The starting design was a 126-residue nanobody that sat with all three of its binding loops (CDRs) against a DUF3572 domain-containing protein from Alphaproteobacteria.

Target sequence: MLRDRPARMTETEAETLAVRALAFIAGEPEELGQFLALTGIGPESIRAAAGEPAFLVGVLEYMLSNEPLLIAFAAREAIRPTMIAAARHVLDATLPFEG

Starting design: QVQLVESGGALVQPGGSLRLSCAASGFAFRLFYMRWYRQAPGKEREWVAAITSSGSRTTYEDSVKGRFTISRDDARNTVYLQMNSLKPEDTAVYYCAAPKFIGSWRRTNDDDYYHWGQGTQVTVSS

Predicted starting complex, target first:
Amino acid sequence: MLRDRPARMTETEAETLAVRALAFIAGEPEELGQFLALTGIGPESIRAAAGEPAFLVGVLEYMLSNEPLLIAFAAREAIRPTMIAAARHVLDATLPFEG
Amino acid sequence: QVQLVESGGALVQPGGSLRLSCAASGFAFRLFYMRWYRQAPGKEREWVAAITSSGSRTTYEDSVKGRFTISRDDARNTVYLQMNSLKPEDTAVYYCAAPKFIGSWRRTNDDDYYHWGQGTQVTVSS
Repeated sequence: MLRDRPARMTETEAETLAVRALAFIAGEPEELGQFLALTGIGPESIRAAAGEPAFLVGVLEYMLSNEPLLIAFAAREAIRPTMIAAARHVLDATLPFEG
Repeated sequence: QVQLVESGGALVQPGGSLRLSCAASGFAFRLFYMRWYRQAPGKEREWVAAITSSGSRTTYEDSVKGRFTISRDDARNTVYLQMNSLKPEDTAVYYCAAPKFIGSWRRTNDDDYYHWGQGTQVTVSS
């Protein structure tokens, strides 16, 4: 089968990256505190929420809106920041559209 | 503290138009999915429309599809509902709703799941 576009990030790869982004935030007390304050999620709910694609989209959106955090995470993962935006796009496109 | 303040409700004739606004504060509005609900006298509150945090996807209850448009302005922390071709059955108190935490795309009728505004009355009558 011929493809006229380069391979793109899979849903599984995007979920994995989003979970790593969450772990990066949670591993830094000041970053975690700010994340909880701005997003409303309680610390006791984070592990269960990490299994939800809609929450993971929110984690990536949060990171993309926080440039210092975004750059630090991208450096840790040895990826370009554009890969984080790609992951958000992939996950957002796959969300259940229930309304 | 989270606040949602609806405005724009009025009395209009059938076939008329209204634009509702919901001004939000006390949370990172750009990260939250937003919804409109409505409640007619003697009925349960029902979902009307939803918009993703990015604005890339919108959904509507079947009876309003094609007539109502939800939109958002993140710079003003405001969500809108443009209502065209209004019918008497659209008469209701309209509420905007924000889930209590990010990433909640799933619709629910559980009042405790959302922060609610005070509502704005829309009346469609000749």

Every structure and outcome here was computed, and none came from an assay. Residues are numbered sequentially along each chain, not by an antibody scheme.

CDR1 lay against the target's helical residues L38, T39, E61 and Y62 and also reached L95. CDR3 set F101 beside target G40 and I41, and I102 among target F35, T39, F55 and G58. CDR2 followed the target's C-terminal stretch from D92 to G99, whose tip also met binder W47 and R107. Each variant made one replacement in the best design so far, called the template, and was compared with it.

F101R replaced the CDR3 phenylalanine that rested on target loop residues G40 and I41. The predicted effect on binding was strongly favorable, and this variant became the template. Arginine kept both contacts and added a salt bridge to target E52, while binder T59 gained contact with target E98. The long side chain probably preserved the packing while bringing a positive charge to the nearby acid.

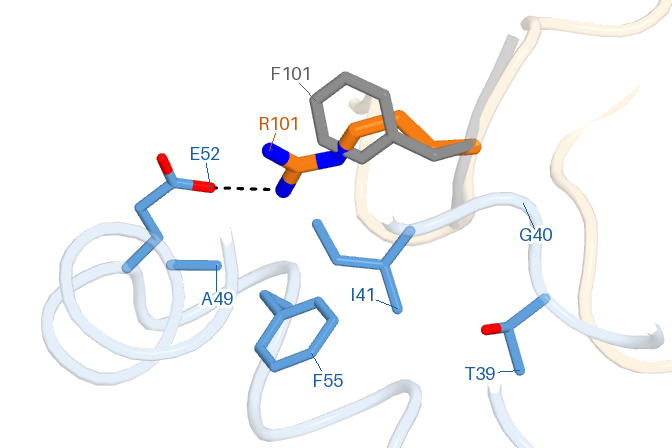
F101R is shown near target G40, I41 and E52, with the old side chain gray, the new one orange and target residues blue. These views use one predicted model apiece and draw its polar contacts as dashes; the description keeps to bonds found in a majority of the models.

K100V changed the neighboring lysine, which only grazed target T39 and G40. In this binder, the replacement was predicted to impair binding severely. The variant could not be placed reliably on the target, and such light contacts do not explain why. Lysine may have supported the shape of CDR3.

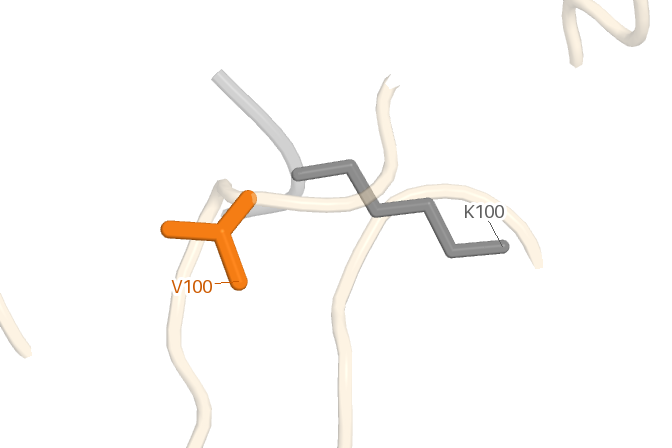
K100V is shown overlaid on the template's pose, with no target residue near enough to draw.

A50Y enlarged a CDR2 alanine that touched target F97 and G99. The prediction classed it as strongly affinity-reducing. Tyrosine met target E98 instead, binder Y33 and T52 lost target F97, and binder R57 lost its hydrogen bond to the target L95 backbone. The ring probably took up room that the target's tail needed.

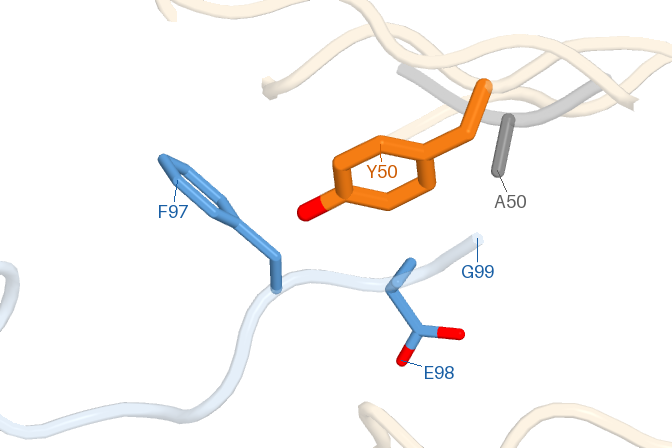
A50Y is shown beside target F97, E98 and G99.

R101H exchanged the arginine that lay on target G40 and I41 and paired with E52. The modelled interaction suffered greatly. Histidine kept the packing but not the salt bridge, and a hydrogen bond from binder S53 to target E61 also disappeared. Shorter and mostly uncharged at neutral pH, histidine was probably a poor partner for the acid.

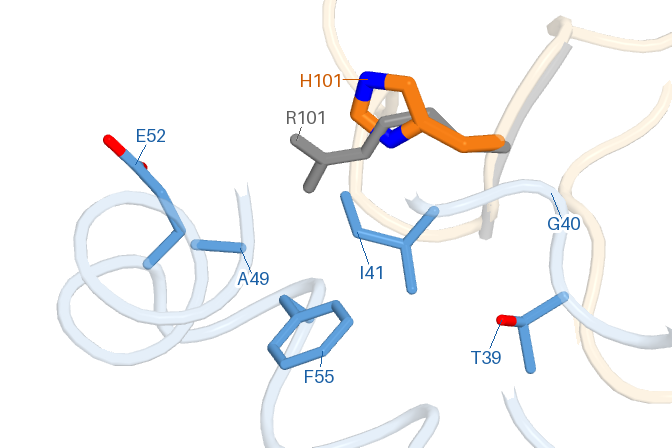
R101H is shown with target G40, I41 and E52.

I102Q put a polar amide in place of the CDR3 isoleucine that nestled against target T39, F55 and G58 and shared a backbone hydrogen bond with T39. Judged against the template, it conferred diminished predicted binding. Glutamine kept most of these contacts and bonded to the target A54 backbone, but lost G58, while binder R101 left target G40. The added bond apparently did not repay the poorer nonpolar fit.

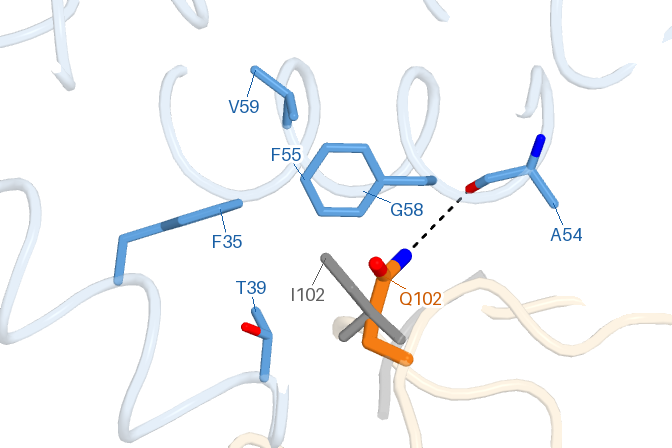
I102Q is shown among target T39, A54, F55 and G58.

F32T shrank the CDR1 phenylalanine that leaned on target T39. The computed effect was strongly unfavorable, and no dependable bound arrangement emerged. Threonine probably could not supply the broad surface with which the ring had met the target or braced its own loop.

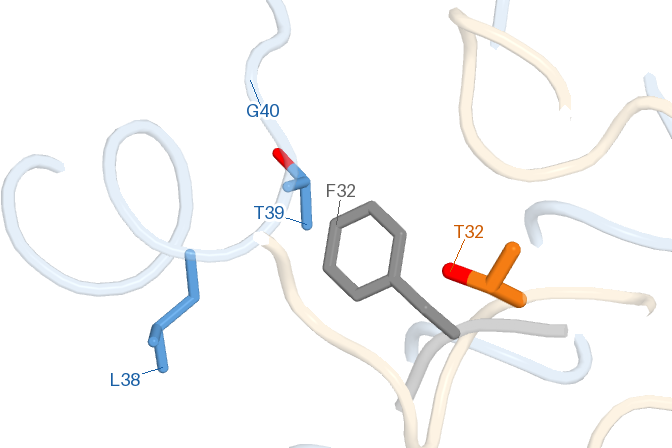
F32T is shown next to target L38, T39 and G40.

A28Q lengthened a CDR1 alanine that touched target L38 and made a backbone hydrogen bond with it. Introduced into the template, it impaired predicted binding. Glutamine bonded to target S65 but gave up both L38 contacts, and binder W105 lost target F97. The polar side chain may have drawn the loop away from a more useful resting place.

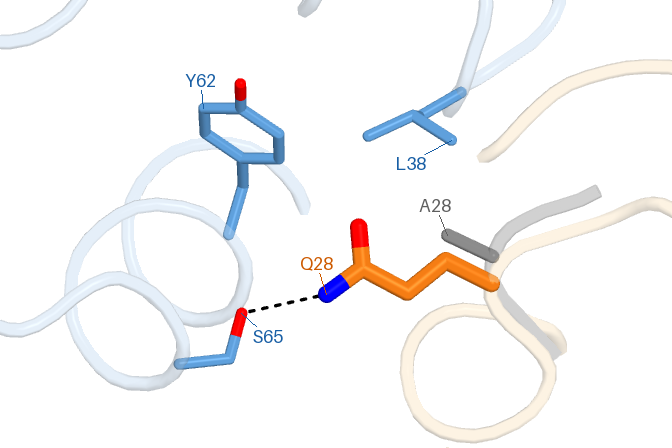
A28Q is shown with target L38, Y62 and S65.

F32Y added a hydroxyl to the CDR1 ring lying against target T39. This variant was predicted to be strongly affinity-reducing. Tyrosine retained the contact and hydrogen-bonded to the backbone of target L38 and T39, yet binder T59 and W105 lost target E98 and F97, respectively. Accommodating the hydroxyl may have shifted the binder, and a buried polar group also pays for shedding its water.

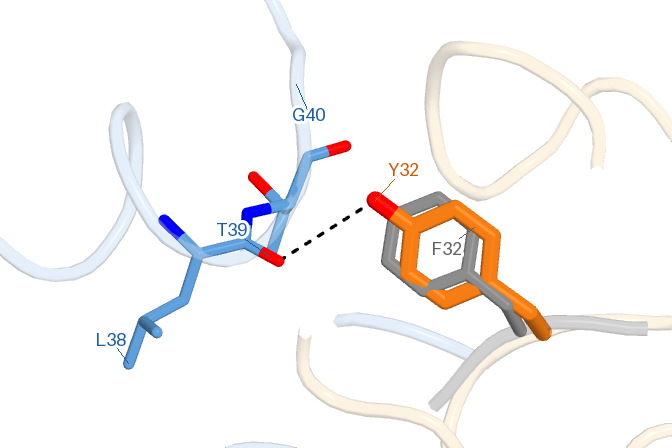
F32Y is shown beside target L38, T39 and G40.

Y33I replaced the next CDR1 residue, a tyrosine that touched target F97 in the template. The modelled interaction benefited, and the new template carried both F101R and Y33I. Isoleucine still touched F97, while binder W105 reached target L95 and binder R107 bonded to the target G99 backbone. A more compact hydrophobic side chain probably let the tail settle closer.

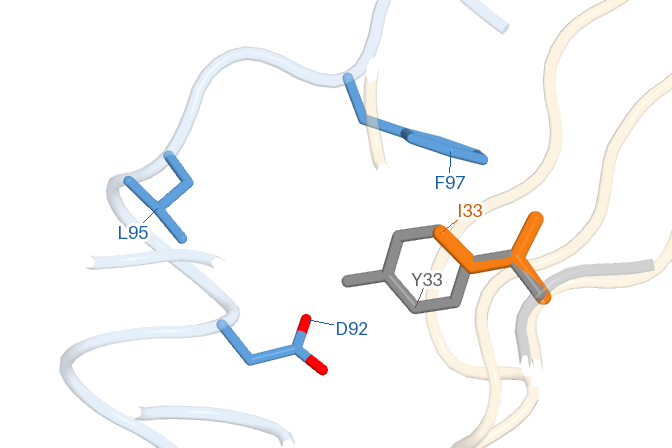
Y33I is shown near target D92, L95 and F97.

R101P put proline in place of the CDR3 arginine that contacted target G40, I41 and E52. Relative to the template, predicted binding was greatly diminished, and the variant found no convincing position on the target. Proline cannot form the salt bridge and also restricts the backbone, so either effect could have contributed.

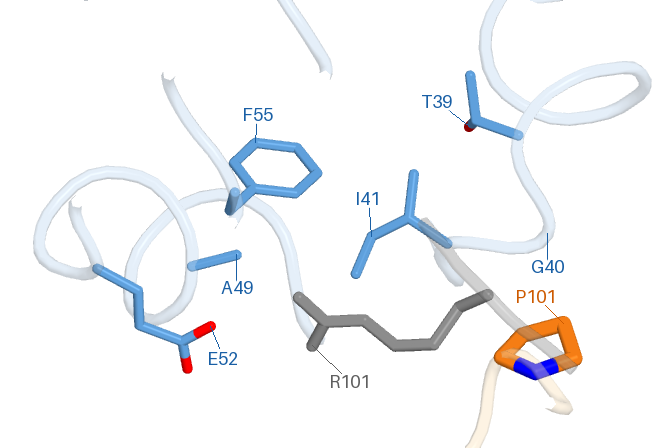
R101P is shown overlaid on the template's pose, near target G40, I41 and E52.

R106K swapped one positive residue for another at a CDR3 position with no lasting target contact. It had essentially no predicted effect and was not carried forward. Lysine likewise stayed clear of the target, which probably explains the tolerance, although binder S54 lost a hydrogen bond to target D92.

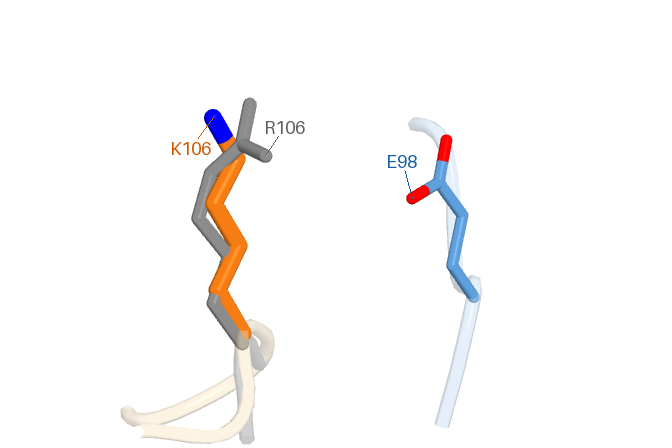
R106K is shown with target E98.

I102T shortened the isoleucine seated against target T39, F55 and G58. In this binder, it was predicted to impair binding severely, and no reliable complex was obtained. Threonine branches like isoleucine but is smaller and polar. Together with the glutamine variant, this suggested that the site needed a substantial hydrophobic side chain.

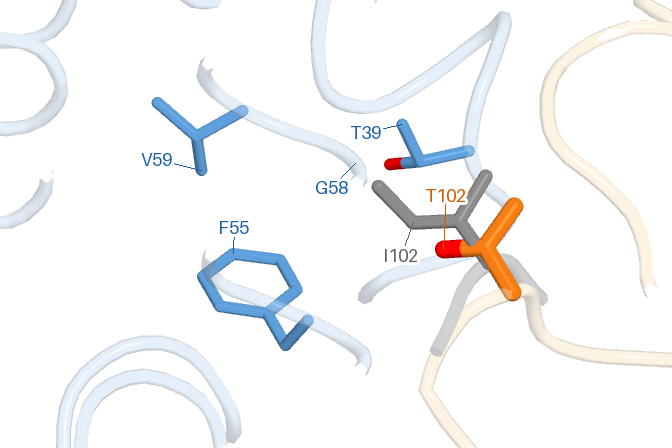
I102T is shown among target T39, F55, G58 and V59.

R107W replaced a CDR3 arginine that touched target G99 and bonded to the backbone of E98 and G99. The computation classed it as strongly affinity-reducing. Tryptophan made no persistent target contact, and binder T59 lost its own bond to target G99. Gains elsewhere, including binder I102 meeting target F35, apparently could not offset releasing the end of the tail.

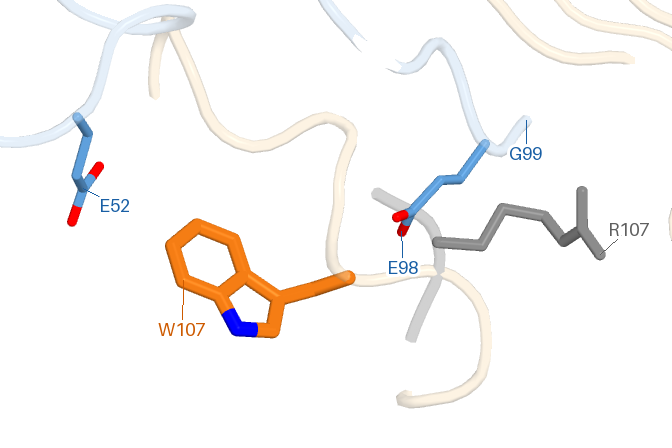
R107W is shown near target E52, E98 and G99.

A28M placed a long nonpolar side chain where the CDR1 alanine touched target L38. The predicted interaction was about unaffected, so the template kept alanine. Methionine held L38, made a backbone hydrogen bond with it and reached target Y62, while binder T59 lost its bond to target G99. Size alone therefore seemed an unlikely explanation for the earlier glutamine result at this position.

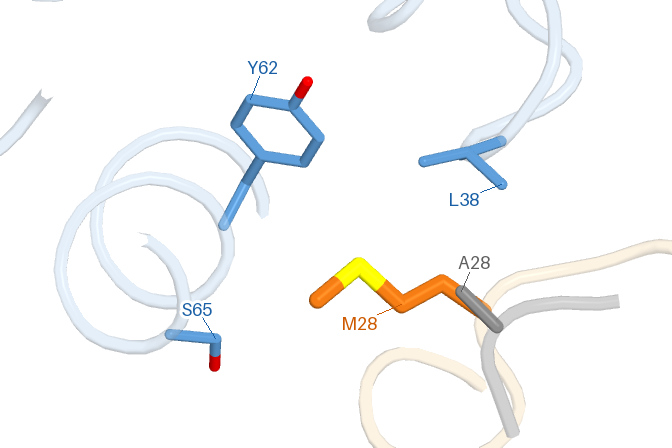
A28M is shown beside target L38, Y62 and S65.

R57L exchanged a CDR2 arginine that lay on target F97 and bonded to the backbone of D92 and L95. Compared with the template, it gave weaker predicted binding. Leucine kept only the F97 contact, and binder S54, S56 and T59 also lost hydrogen bonds, although CDR1 gained some. Arginine probably helped organize the polar contacts along CDR2.

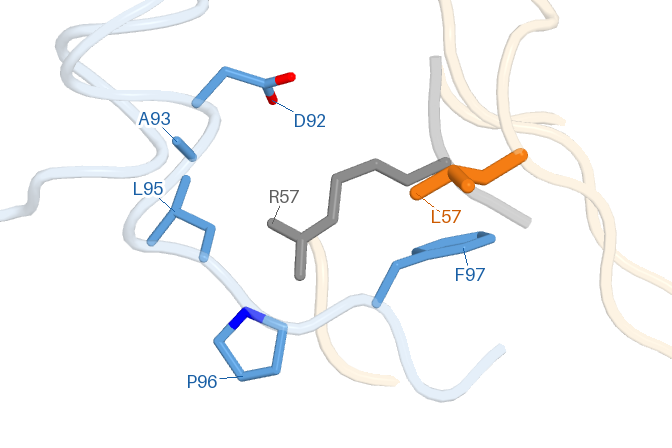
R57L is shown with target D92, L95 and F97.

I33P changed the CDR1 isoleucine resting on target F97. The prediction was strongly unfavorable. Proline still touched F97, but binder S54 lost its bond to target D92, and binder T59 lost its contact with target E98 and its bond to G99. With a constrained backbone and no amide hydrogen, proline may have distorted the surface that cradled the tail.

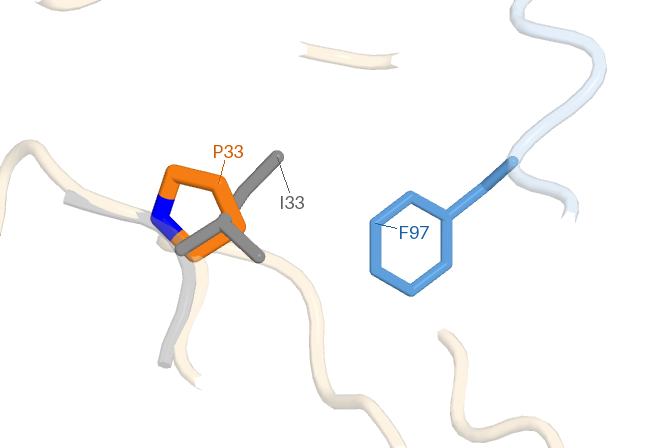
I33P is shown next to target F97.

S54D put a negative charge in place of the CDR2 serine that hydrogen-bonded to target D92. Introduced into the template, it improved predicted binding and was kept. Aspartate formed a salt bridge with target R88, and binder R57 gained one with target D92. These pairings apparently outweighed both the new acid's closeness to D92 and the hydrogen bonds lost by binder S56 and T59.

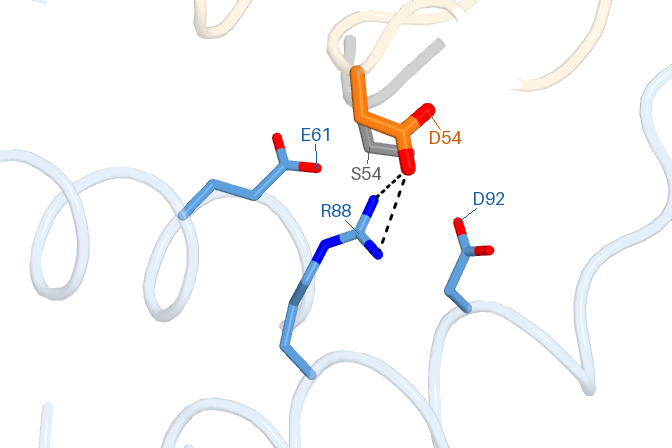
S54D is shown among target E61, R88 and D92.

The best design overall combined F101R, Y33I and S54D. It was predicted to bind far better than the starting design, with a confidently modelled interface.

Final design: QVQLVESGGALVQPGGSLRLSCAASGFAFRLFIMRWYRQAPGKEREWVAAITSDGSRTTYEDSVKGRFTISRDDARNTVYLQMNSLKPEDTAVYYCAAPKRIGSWRRTNDDDYYHWGQGTQVTVSS

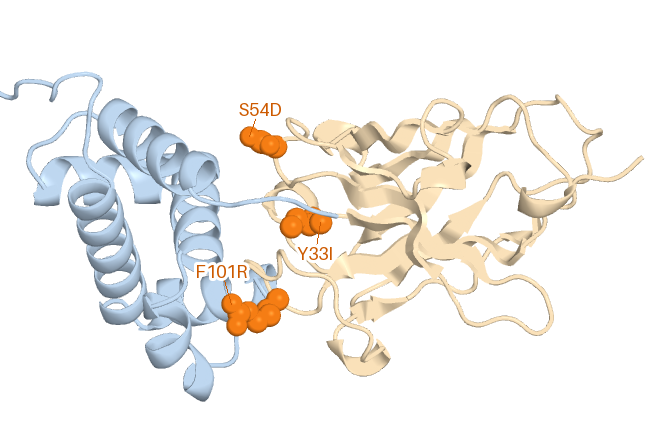
The final complex is shown with the target pale blue, the binder pale orange and the side chains from Y33I, S54D and F101R as orange spheres.

The predictions favored a binder that held both the target's helical face and its tail. On the face, they preferred arginine at binder position 101 to pair with target E52, hydrophobic isoleucine at 102 against target F55, and phenylalanine at 32 against target T39. Binder position 28 accepted alanine or methionine beside target L38. Toward the tail, they favored compact isoleucine at binder position 33 and small alanine at 50 next to target F97, arginines at 57 and 107 to bond with the target backbone, and aspartate at 54 opposite target R88.

The same predictions argued against polar replacements at binder positions 28, 32 and 102, a bulky ring at 50, proline at 33 or 101, valine in place of K100, and giving up the arginines at 57, 101 or 107. A new hydrogen bond was a poor trade when it cost existing nonpolar packing.